# Side-chain swaps in a minibinder against an ABC-type quaternary amine transporter

Target, from Halobacteroidaceae (possibly one domain of the transporter): MLKVDVYKRLGDFELDIEFELDNEILVLFGPSGCGKSTTLELIAGLKVPDRGEISNQKITFFHKIKKDVKENLPINRRKIGYVFQDYSLFPHMTAFENIAYGIQESTYSKREIVDKVNKLLVELRLKGLADHYPGELSGGQKQRVAIARALVVEPDILLLDEPFSALDTLVREKLRQDLLRVHAEFKIPIIYVTHNLTDVFELADKVAVYNEGKIEQFGSKELVFYQPQTRNVARFVESKNIFDMSVVTKNDSEIVLSNEEFSIVIHDDNSLEVEEEVIITIRPEFIQIISNDLERRDENSYSGEIIRILNKGSVVRLFIKVFSKKGFDFIVDLAYDSNFKLAVGDNIDVYLPANKIHIISKN

Starting 70-residue minibinder: SIRRRFKRIIEELLEVLESDPEEFDNFKEIISKVIDKDDPFYNVFLDLPFNFSPKQIEKLLKDLLNKLDR

Predicted starting complex, target first:
């Protein structure tokens, strides 16, 4: 169990975060400059927190109360593997030599070192590349050598800072699978920093959504994606239909929310009070296009005009104007279907299912 | 030219380490005095403290210089 509770002031920026992590993959997610990389640096000891505590079940890495430094373990004793955003290989060393670099010869025989390195070369799909120099390796191969180097010393924690950001989509997909396989074998905490939502879905057991030096939401990827707790989290996970609303009426089974432009009905939320202000959100893929079936149009159905179509390949994004004089009101994502003939200017009906509408408290 | 630059960086790092020994908490600052953050070698040297103490880093850099002298 890794425990992190740290505060650090960097000029006008304040980082104040707390989390716990078992042998699972934690993804730190959010925009650039929000404190994700700084969190890794504080855990590793590349920066010193102003106060707090970092520990696992074996050892305390850092502990400071006010000005009293009770522990500040040197970087090389924290047993941390660190993979930088720009992979860093020694250009005059082979892949083998780069991987073996951190192994203490006083601890292991030459044969033991060879065995450790060769095992990682196989596990990271680098067999046959041991004698190659970095200039002879692809970007994906260099990154796998960097990961092997971080792992060969058998760390207690693996930290990765946007490790795949410079690589093309197919290479990234393969490297994510390699990382999952390595995690299953080594059974250590992994902290993975990214601003890429695909990394969250493919890798995360837990997600910490960062904003302005704080964790705004911490939980499973499913909770973060479908139940964002703030407007910012909703934006970061691309729940793109976000509206400020007030509770207008409430009865036993139904709550009516309204703003200056439209009303919407929700069910099963007894915690809201009349006149309370809330934020609602619905994901673009949950909004439905209605042809001629009117049974579901008694609530949350609107007639609008397609003002923009964005073809994203397997998904087509529609921008629907209903009430707005100058823009659109709803974003709708549809699976691409060669039988669908939708054009800008077409009138369509959209339906927002009440059970797909998520409410965010303003408090 | 790459080899010559790599060697020069090692020499400058050793000079800083010898004049300001044992500030392990400030190793990133030491690297930043010698290597620009945008330099491709920046992260190469920033990796050293994860496996080595400051004394071991000094010894390692001296050993690297010997290898680079052919």
């Amino acid at each position: 169990m890794l425990k992190v509770d740290v505060y650090k002031r960097l000029g006008d920026f304040e980082l104040d975060i707390e989390f716990e992590l078992d042998n699972e993959i934690l993804v730190l997610f959010g925009p650039s400059g929000c404190g994700k990389s700084t969190t890794l640096e504080l855990i590793a000891g590349l920066k010193v927190p102003d106060r707090g505590e970092i520990s696992n079940q074996k050892i305390t890495f850092f502990h400071k109360i006010k000005k009293d430094v009770k522990e500040n373990l040197p970087i090389n004793r924290r047993k941390i593997g660190y993979v930088f955003q720009d992979y860093s290989l020694f250009p005059h060393m082979t892949a083998f030599e780069n991987i073996a670099y951190g192994i203490q010869e006083s601890t292991y025989s030459k044969r033991e070192i060879v065995d450790k390195v060769n095992k990682l070369l196989v596990e990271l799909r680098l067999k046959g590349l041991a004698d190659h120099y970095p200039g002879e390796l692809s970007g994906g191969q260099k990154q796998r050598v960097a990961i092997a180097r971080a792992l060969v010393v058998e760390p207690d924690i693996l930290l990765l800072d946007e490790p795949f950001s410079a690589l093309d989509t197919l290479v990234r997909e393969k490297l994510r699978q390699d990382l999952l396989r390595v995690h299953a074998e080594f059974k250590i905490p992994i902290i993975y920093v990214t601003h890429n939502l695909t990394d969250v879905f493919e890798l995360a057991d837990k997600v910490a959504v960062y904003n302005e030096g704080k964790i705004e939401q911490f939980g499973s990827k499913e909770l973060v994606f479908y139940q964002p707790q703030t407007r910012n989290v909703a934006r970061f996970v691309e729940s793109k239909n976000i509206f400020d609303m007030s509770v207008v009426t409430k009865n036993d089974s139904e709550i009516v929310l309204s703003n200056e432009e439209f009303s919407i009905v929700i069910h099963d939320d007894n915690s809201l009070e009349v006149e309370e202000e809330v934020i609602i959100t619905i994901r673009p893929e949950f909004i439905q296009i209605i042809s001629n079936d009117l049974e579901r149009r008694d609530e949350n159905s609107y007639s609008g005009e397609i003002i923009r179509i964005l073809n994203k390949g397997s998904v087509v994004r529609l921008f629907i104007k209903v009430f707005s004089k100058k823009g659109f009101d709803f974003i709708v994502d549809l699976a691409y279907d060669s039988n669908f003939k939708l054009a800008v200017g077409d009138n369509i009906d959209v339906y927002l299912p009440a059970n797909k509408i998520h409410i965010i408290s303003k408090n | 030219s790459i080899r010559r630059r790599f060697k020069r960086i090692i020499e400058e790092l050793l000079e800083v380490l010898e004049s300001d020994p044992e500030e392990f908490d400030n190793f990133k600052e030491i690297i930043s005095k010698v290597i620009d953050k945008d330099d491709p070698f920046y992260n190469v040297f920033l990796d050293l403290p994860f496996n080595f103490s400051p004394k071991q880093i000094e010894k390692l850099l001296k050993d690297l210089l010997n290898k680079l002298d052919r």

The target site combined a hydrophobic pocket (A44, L46, I75, Y82, F84), a loop running from D86 to M93, and a stretch from Y101 to E105, with R149 nearby. Binder helix 3 made most of the contacts, with help from helices 1, 2 and 4. All structures and binding effects here were computed, not measured. Each mutant was compared with the parent sequence, meaning the best design up to that point.

1. E12→Q/D47→H/L64→D was favored by the calculation and became the parent sequence. On helix 3, binder residue 47 traded a salt bridge with target R149 for a hydrogen bond and packing against the same arginine. On helix 4, L64 had only grazed the target, whereas D64 hydrogen-bonded to target Y101. Residue 12 made no lasting contact, so the other two swaps were the likelier contributors.

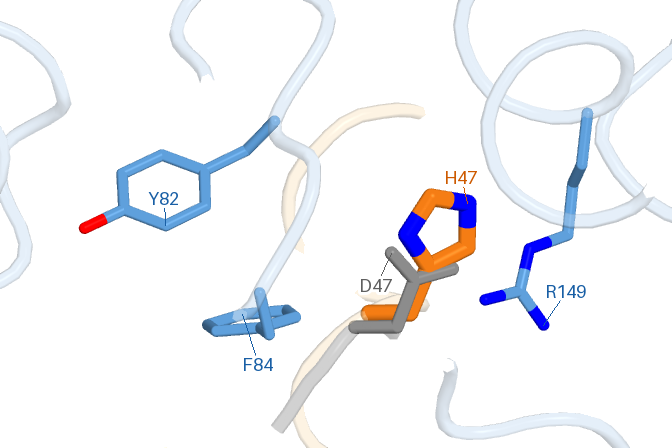
Binder swap D47→H, with the old side chain gray, the new one orange, and target Y82, F84 and R149 blue. Dashes in these pictures mark polar contacts in a single prediction; a bond that most other predictions lack is treated as absent in the text.

2. F50→M/L60→T/L61→M/D64→S left predicted binding about the same and was not kept. Binder M50 stayed in the hydrophobic pocket but no longer reached target I80 or F84. The swaps at 60 and 64 gave up target Y101, while binder S64 hydrogen-bonded to target H92 and binder K67 paired with target E97. The gains may have offset the losses.

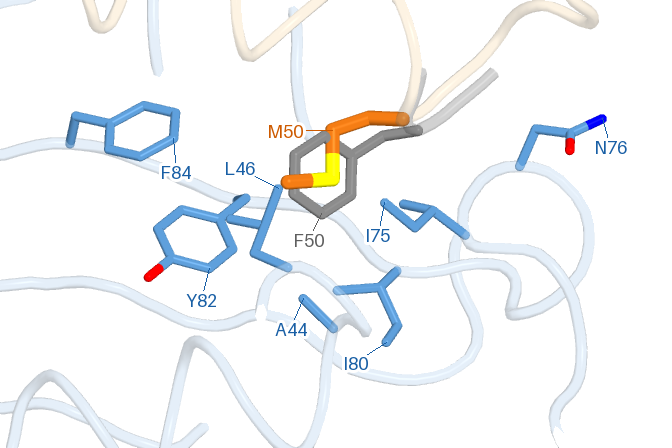
F50→M among target A44, L46, I75, I80, Y82 and F84.

3. K28→L/F45→E/F50→Y was strongly disfavored by the calculation, and the parent sequence stayed. No reliable complex emerged, so only the old contacts offered clues. Binder F50 had filled the pocket, where an added hydroxyl might fit poorly, and F45 had brushed target F90, an unpromising neighbor for a carboxylate. Removing the positive charge of binder K28 from beside target K47 did not rescue the mutant.

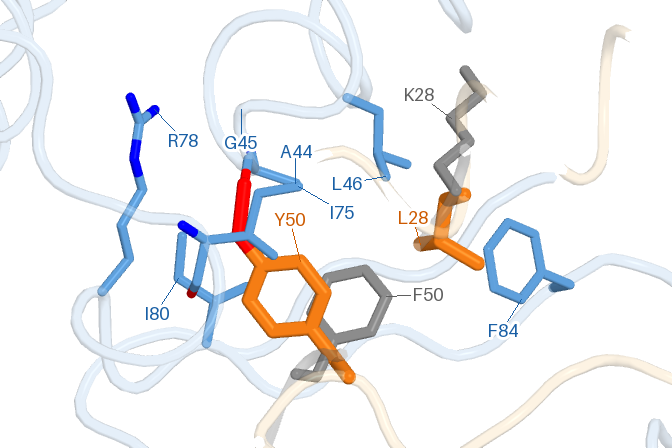
F50→Y and K28→L, with target A44, L46, I75 and F84.

4. I2→G/L48→Q/F52→I was expected to be a much weaker binder and was dropped. It could not be placed on the target with confidence. Binder I2 had rested on target P91, L48 on Y101, and F52 across Y101, G102 and Q104. Making residue 48 polar while shrinking 52 plausibly stripped the nonpolar cover from that tyrosine.

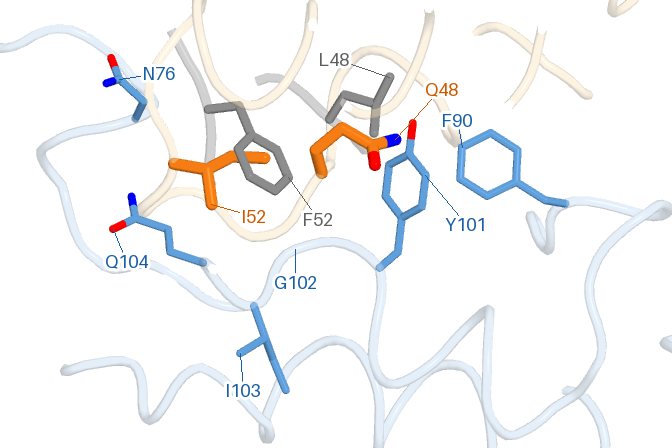
F52→I and L48→Q near target Y101, G102 and Q104.

5. V44→E/S53→R/Q56→H was heavily disfavored by the calculation and discarded. Its binding mode was uncertain. Binder V44 had nestled against target S88, L89 and F90, while residues 53 and 56 were peripheral. The cost of burying a charge at 44 was therefore the likeliest explanation, though that swap was never tested alone.

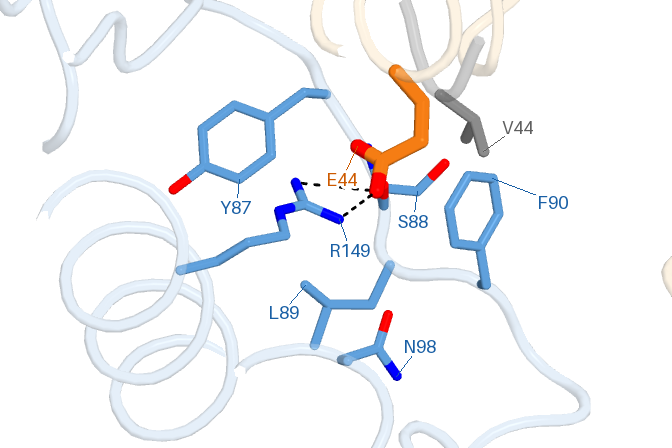
V44→E beside target S88, L89 and F90.

6. N43→S made no appreciable difference to the calculation, so the parent sequence stood. Binder N43 had only skimmed target F84, D86 and S88. The serine settled against F84, and the backbone of binder P40 gained a hydrogen bond to target S88, but these small additions apparently mattered little.

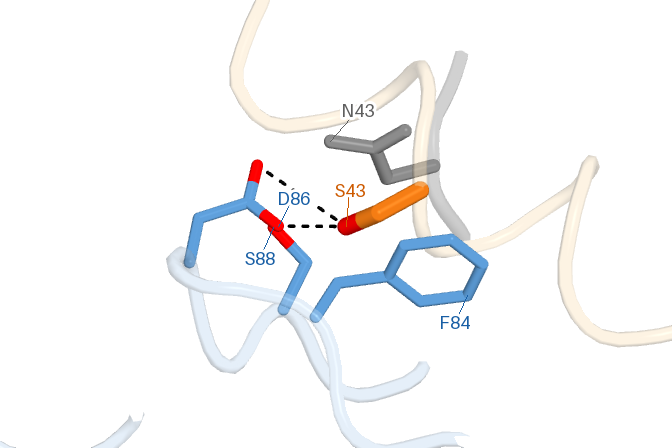
N43→S with target F84, D86 and S88.

7. With F6→W/P49→H/F50→Y/L60→M, a weaker binder was expected, and none of the swaps was kept. Binder H49 lacked the backbone hydrogen bond that proline had made with target N76, and Y50 lost touch with target I80. Next door, binder N51 let go of target G102 and Q104, suggesting that the end of helix 3 sat less well. A new hydrogen bond from binder W6 to target H92 did not compensate.

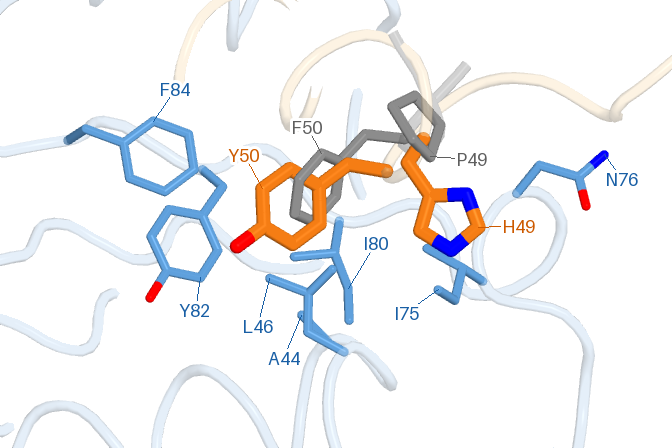
F50→Y and P49→H, with target I75, N76, I80 and Y82.

8. I2→M was neutral in the calculation and was not adopted. The isoleucine, near the start of binder helix 1, had leaned on target P91, while the more flexible methionine found no steady partner. That contact seemed dispensable.

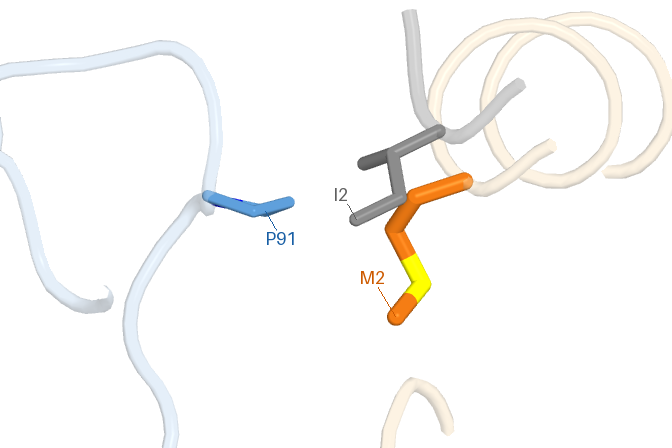
I2→M next to target P91.

9. H47→W/Q56→H was expected to bind about as well as the parent sequence, which stayed. Binder W47 spread over target F84, F90, Y101 and R149 but gave up the hydrogen bond to the arginine. Binder L48 also lost target Y101, and binder N51 and F52 lost target Q104. The large ring seemed to gain its contacts at its neighbors' expense, while residue 56 remained marginal.

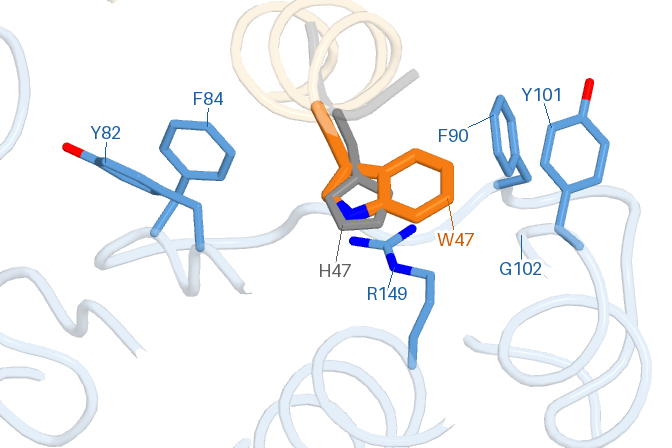
H47→W among target F84, F90, Y101 and R149.

10. N51→Y/D63→K was expected to be a stronger binder and was carried forward. The contacts did not clearly say why. Binder Y51 touched target G102 and V153 and kept a backbone hydrogen bond to Q104, just as asparagine had. Binder K63 only just reached target E105, although replacing a negative charge with a positive one near that glutamate may have helped.

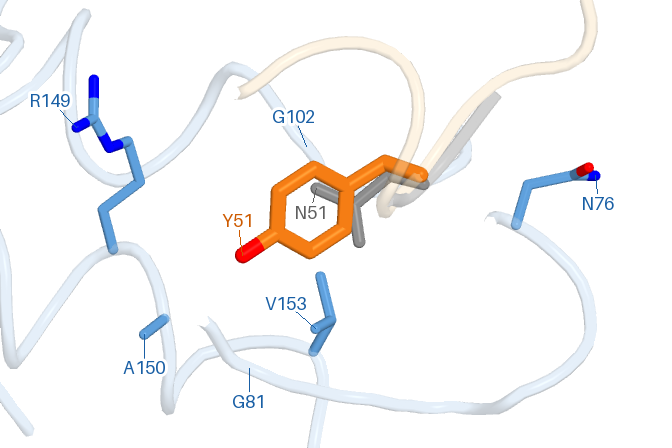
N51→Y with target G102, R149, A150 and V153.

11. P49→S, on its own, was favored by the calculation and joined the parent sequence. Serine gave up the proline's packing against target I75 but preserved the backbone hydrogen bond with target N76. Binder F50 shifted its contacts from target A44 and I80 to F84, and binder K63 formed a salt bridge with target E105. Removing the rigid ring may have let helix 3 settle more comfortably.

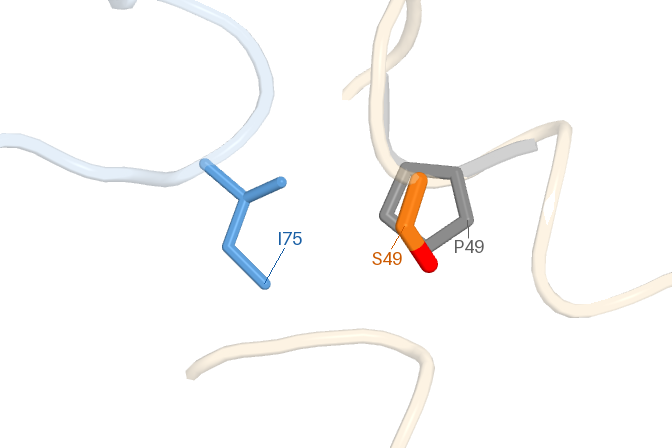
P49→S beside target I75.

12. V44→K/H47→K/L68→M gave a mutant expected to bind more weakly, and it was set aside. Binder K47 hydrogen-bonded to the backbone of target S88, but put a positive charge close to target R149, the histidine's former partner. Repulsion was a plausible cause. Binder K44 retained the valine's loop contacts, while M68 lost the leucine's contact with target H92.

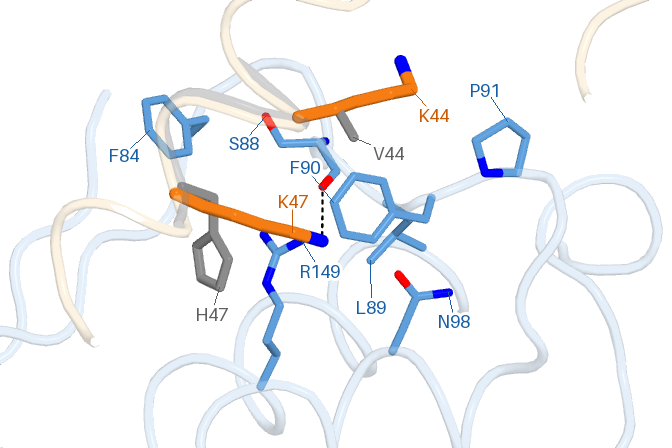
H47→K and V44→K, with target S88, L89, F90 and R149.

13. I2→Y/V44→P/Y51→S became the next parent sequence, being favored by the calculation. Binder Y2 reached target H92 as well as P91, and the compact, nonpolar P44 kept the valine's place against target S88, L89 and F90. Binder Y51 had by then been resting only on target V153, whereas S51 regained G102 and the backbone hydrogen bond to Q104. No single swap could be credited, but a large ring at 51 was evidently unnecessary.

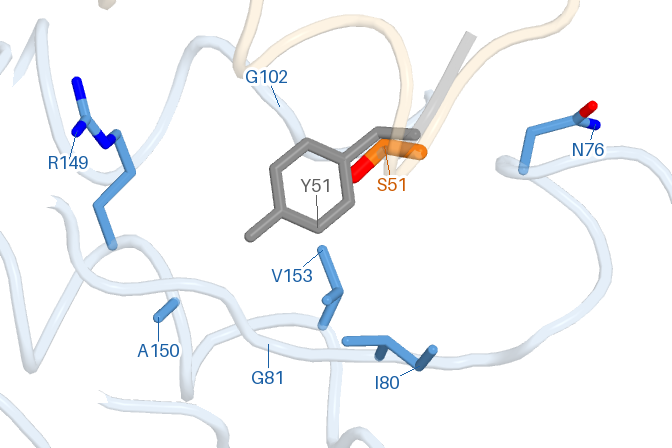
Y51→S near target N76, G102 and V153.

14. For P44→T/F45→R/L48→R/F50→Y, far weaker binding was expected, so the parent sequence was retained. The calculation found no convincing docked arrangement. All four original binder residues had made nonpolar contacts: P44 and F45 around target F90, L48 with Y101, and F50 in the pocket. Polar and charged replacements probably spoiled that face of helix 3.

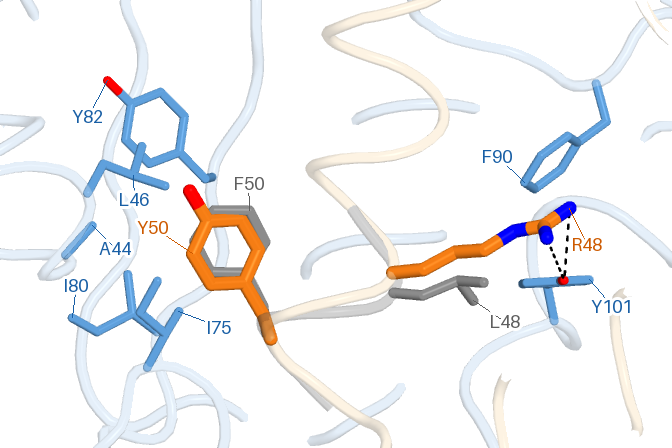
F50→Y and L48→R, with target L46, I75, Y82, F90 and Y101.

15. N43→K/F52→M/S53→N/L61→F was favored by the calculation and kept. Binder K43 turned a hydrogen bond with target D86 into a salt bridge, a plausible source of the gain. Binder M52 covered target G102 and Q104 as phenylalanine had, and residues 53 and 61 stayed at the fringe. Binder N26 and K28 also picked up contacts with target I75, which may have contributed.

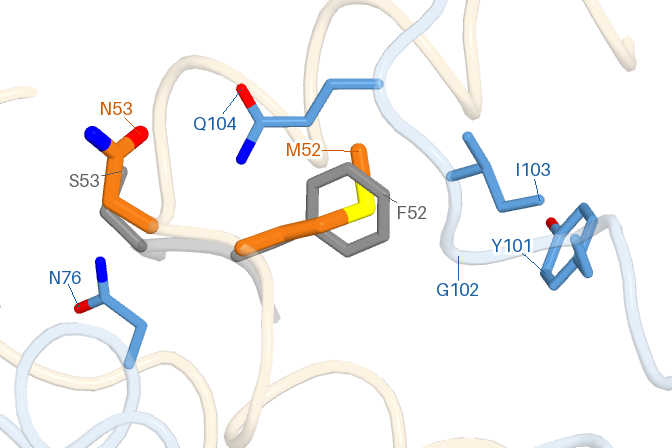
F52→M and S53→N near target N76, G102 and Q104.

16. N26→L/F50→Y/F61→Q was sharply disfavored by the calculation and rejected. Binder N26 had lain against target P74 and I75 and hydrogen-bonded to the I75 backbone. Leucine, whose side chain cannot make that bond, had no stable contact. Binder Y50 kept the phenylalanine's pocket partners, but binder K43 and H47 lost target F84, and the salt bridge from binder K63 to target E105 broke. The swaps at 26 and 50 were both suspects.

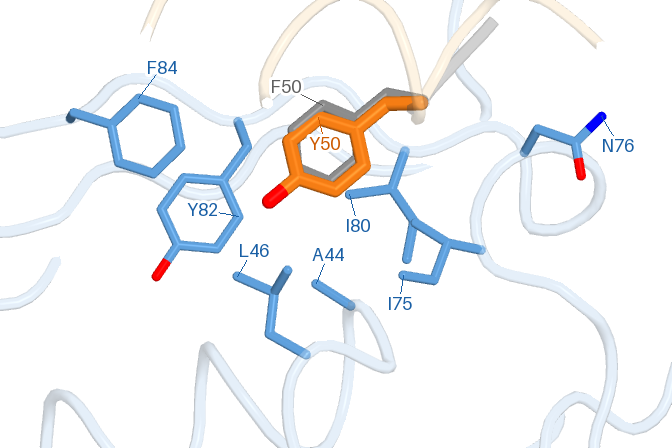
F50→Y among target L46, I75, Y82 and F84.

The best design overall was mutant 15, which accumulated the changes from mutants 1, 10, 11, 13 and 15. It was expected to be a far stronger binder than the start, and its interface was predicted with confidence.

Final sequence: SYRRRFKRIIEQLLEVLESDPEEFDNFKEIISKVIDKDDPFYKPFLHLSFSMNPKQIEKLFKKDLNKLDR

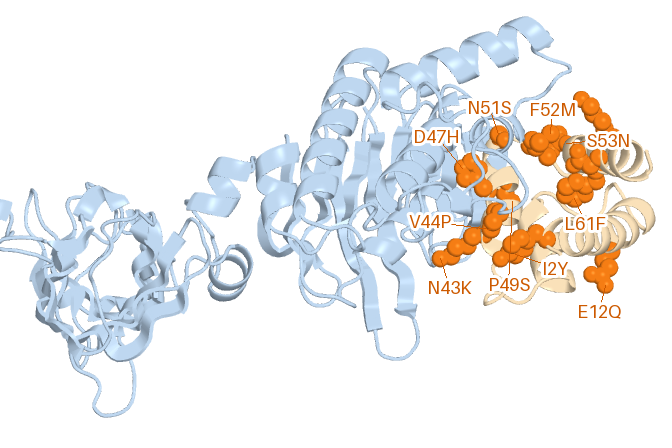
The final complex, with the target pale blue, the binder pale orange, and side chains that differ from the start as orange spheres.

Overall, the predictions favored a largely nonpolar face on binder helix 3: F50 and L46 at the hydrophobic pocket, a compact valine or proline at 44 with F41 and F45 around target F90, and L48 on target Y101. Histidine at binder position 47 suited the area by target R149, and tryptophan was tolerated. Serines at 49 and 51 accommodated backbone hydrogen bonds to target N76 and Q104, while phenylalanine or methionine at 52 covered target G102. Around the rim, the favored design had matching polar partners, pairing binder K43 with target D86, K63 with E105, D64 with Y101, and N26 with the I75 backbone.

The predictions went against mutants with a charge at binder position 44 or 45, a polar or charged residue at 48, lysine at 47, or leucine at 26. Every mutant carrying tyrosine at 50 was disfavored too, whereas one with methionine there was neutral. All of these swaps came alongside others, so they were patterns to avoid rather than isolated causes.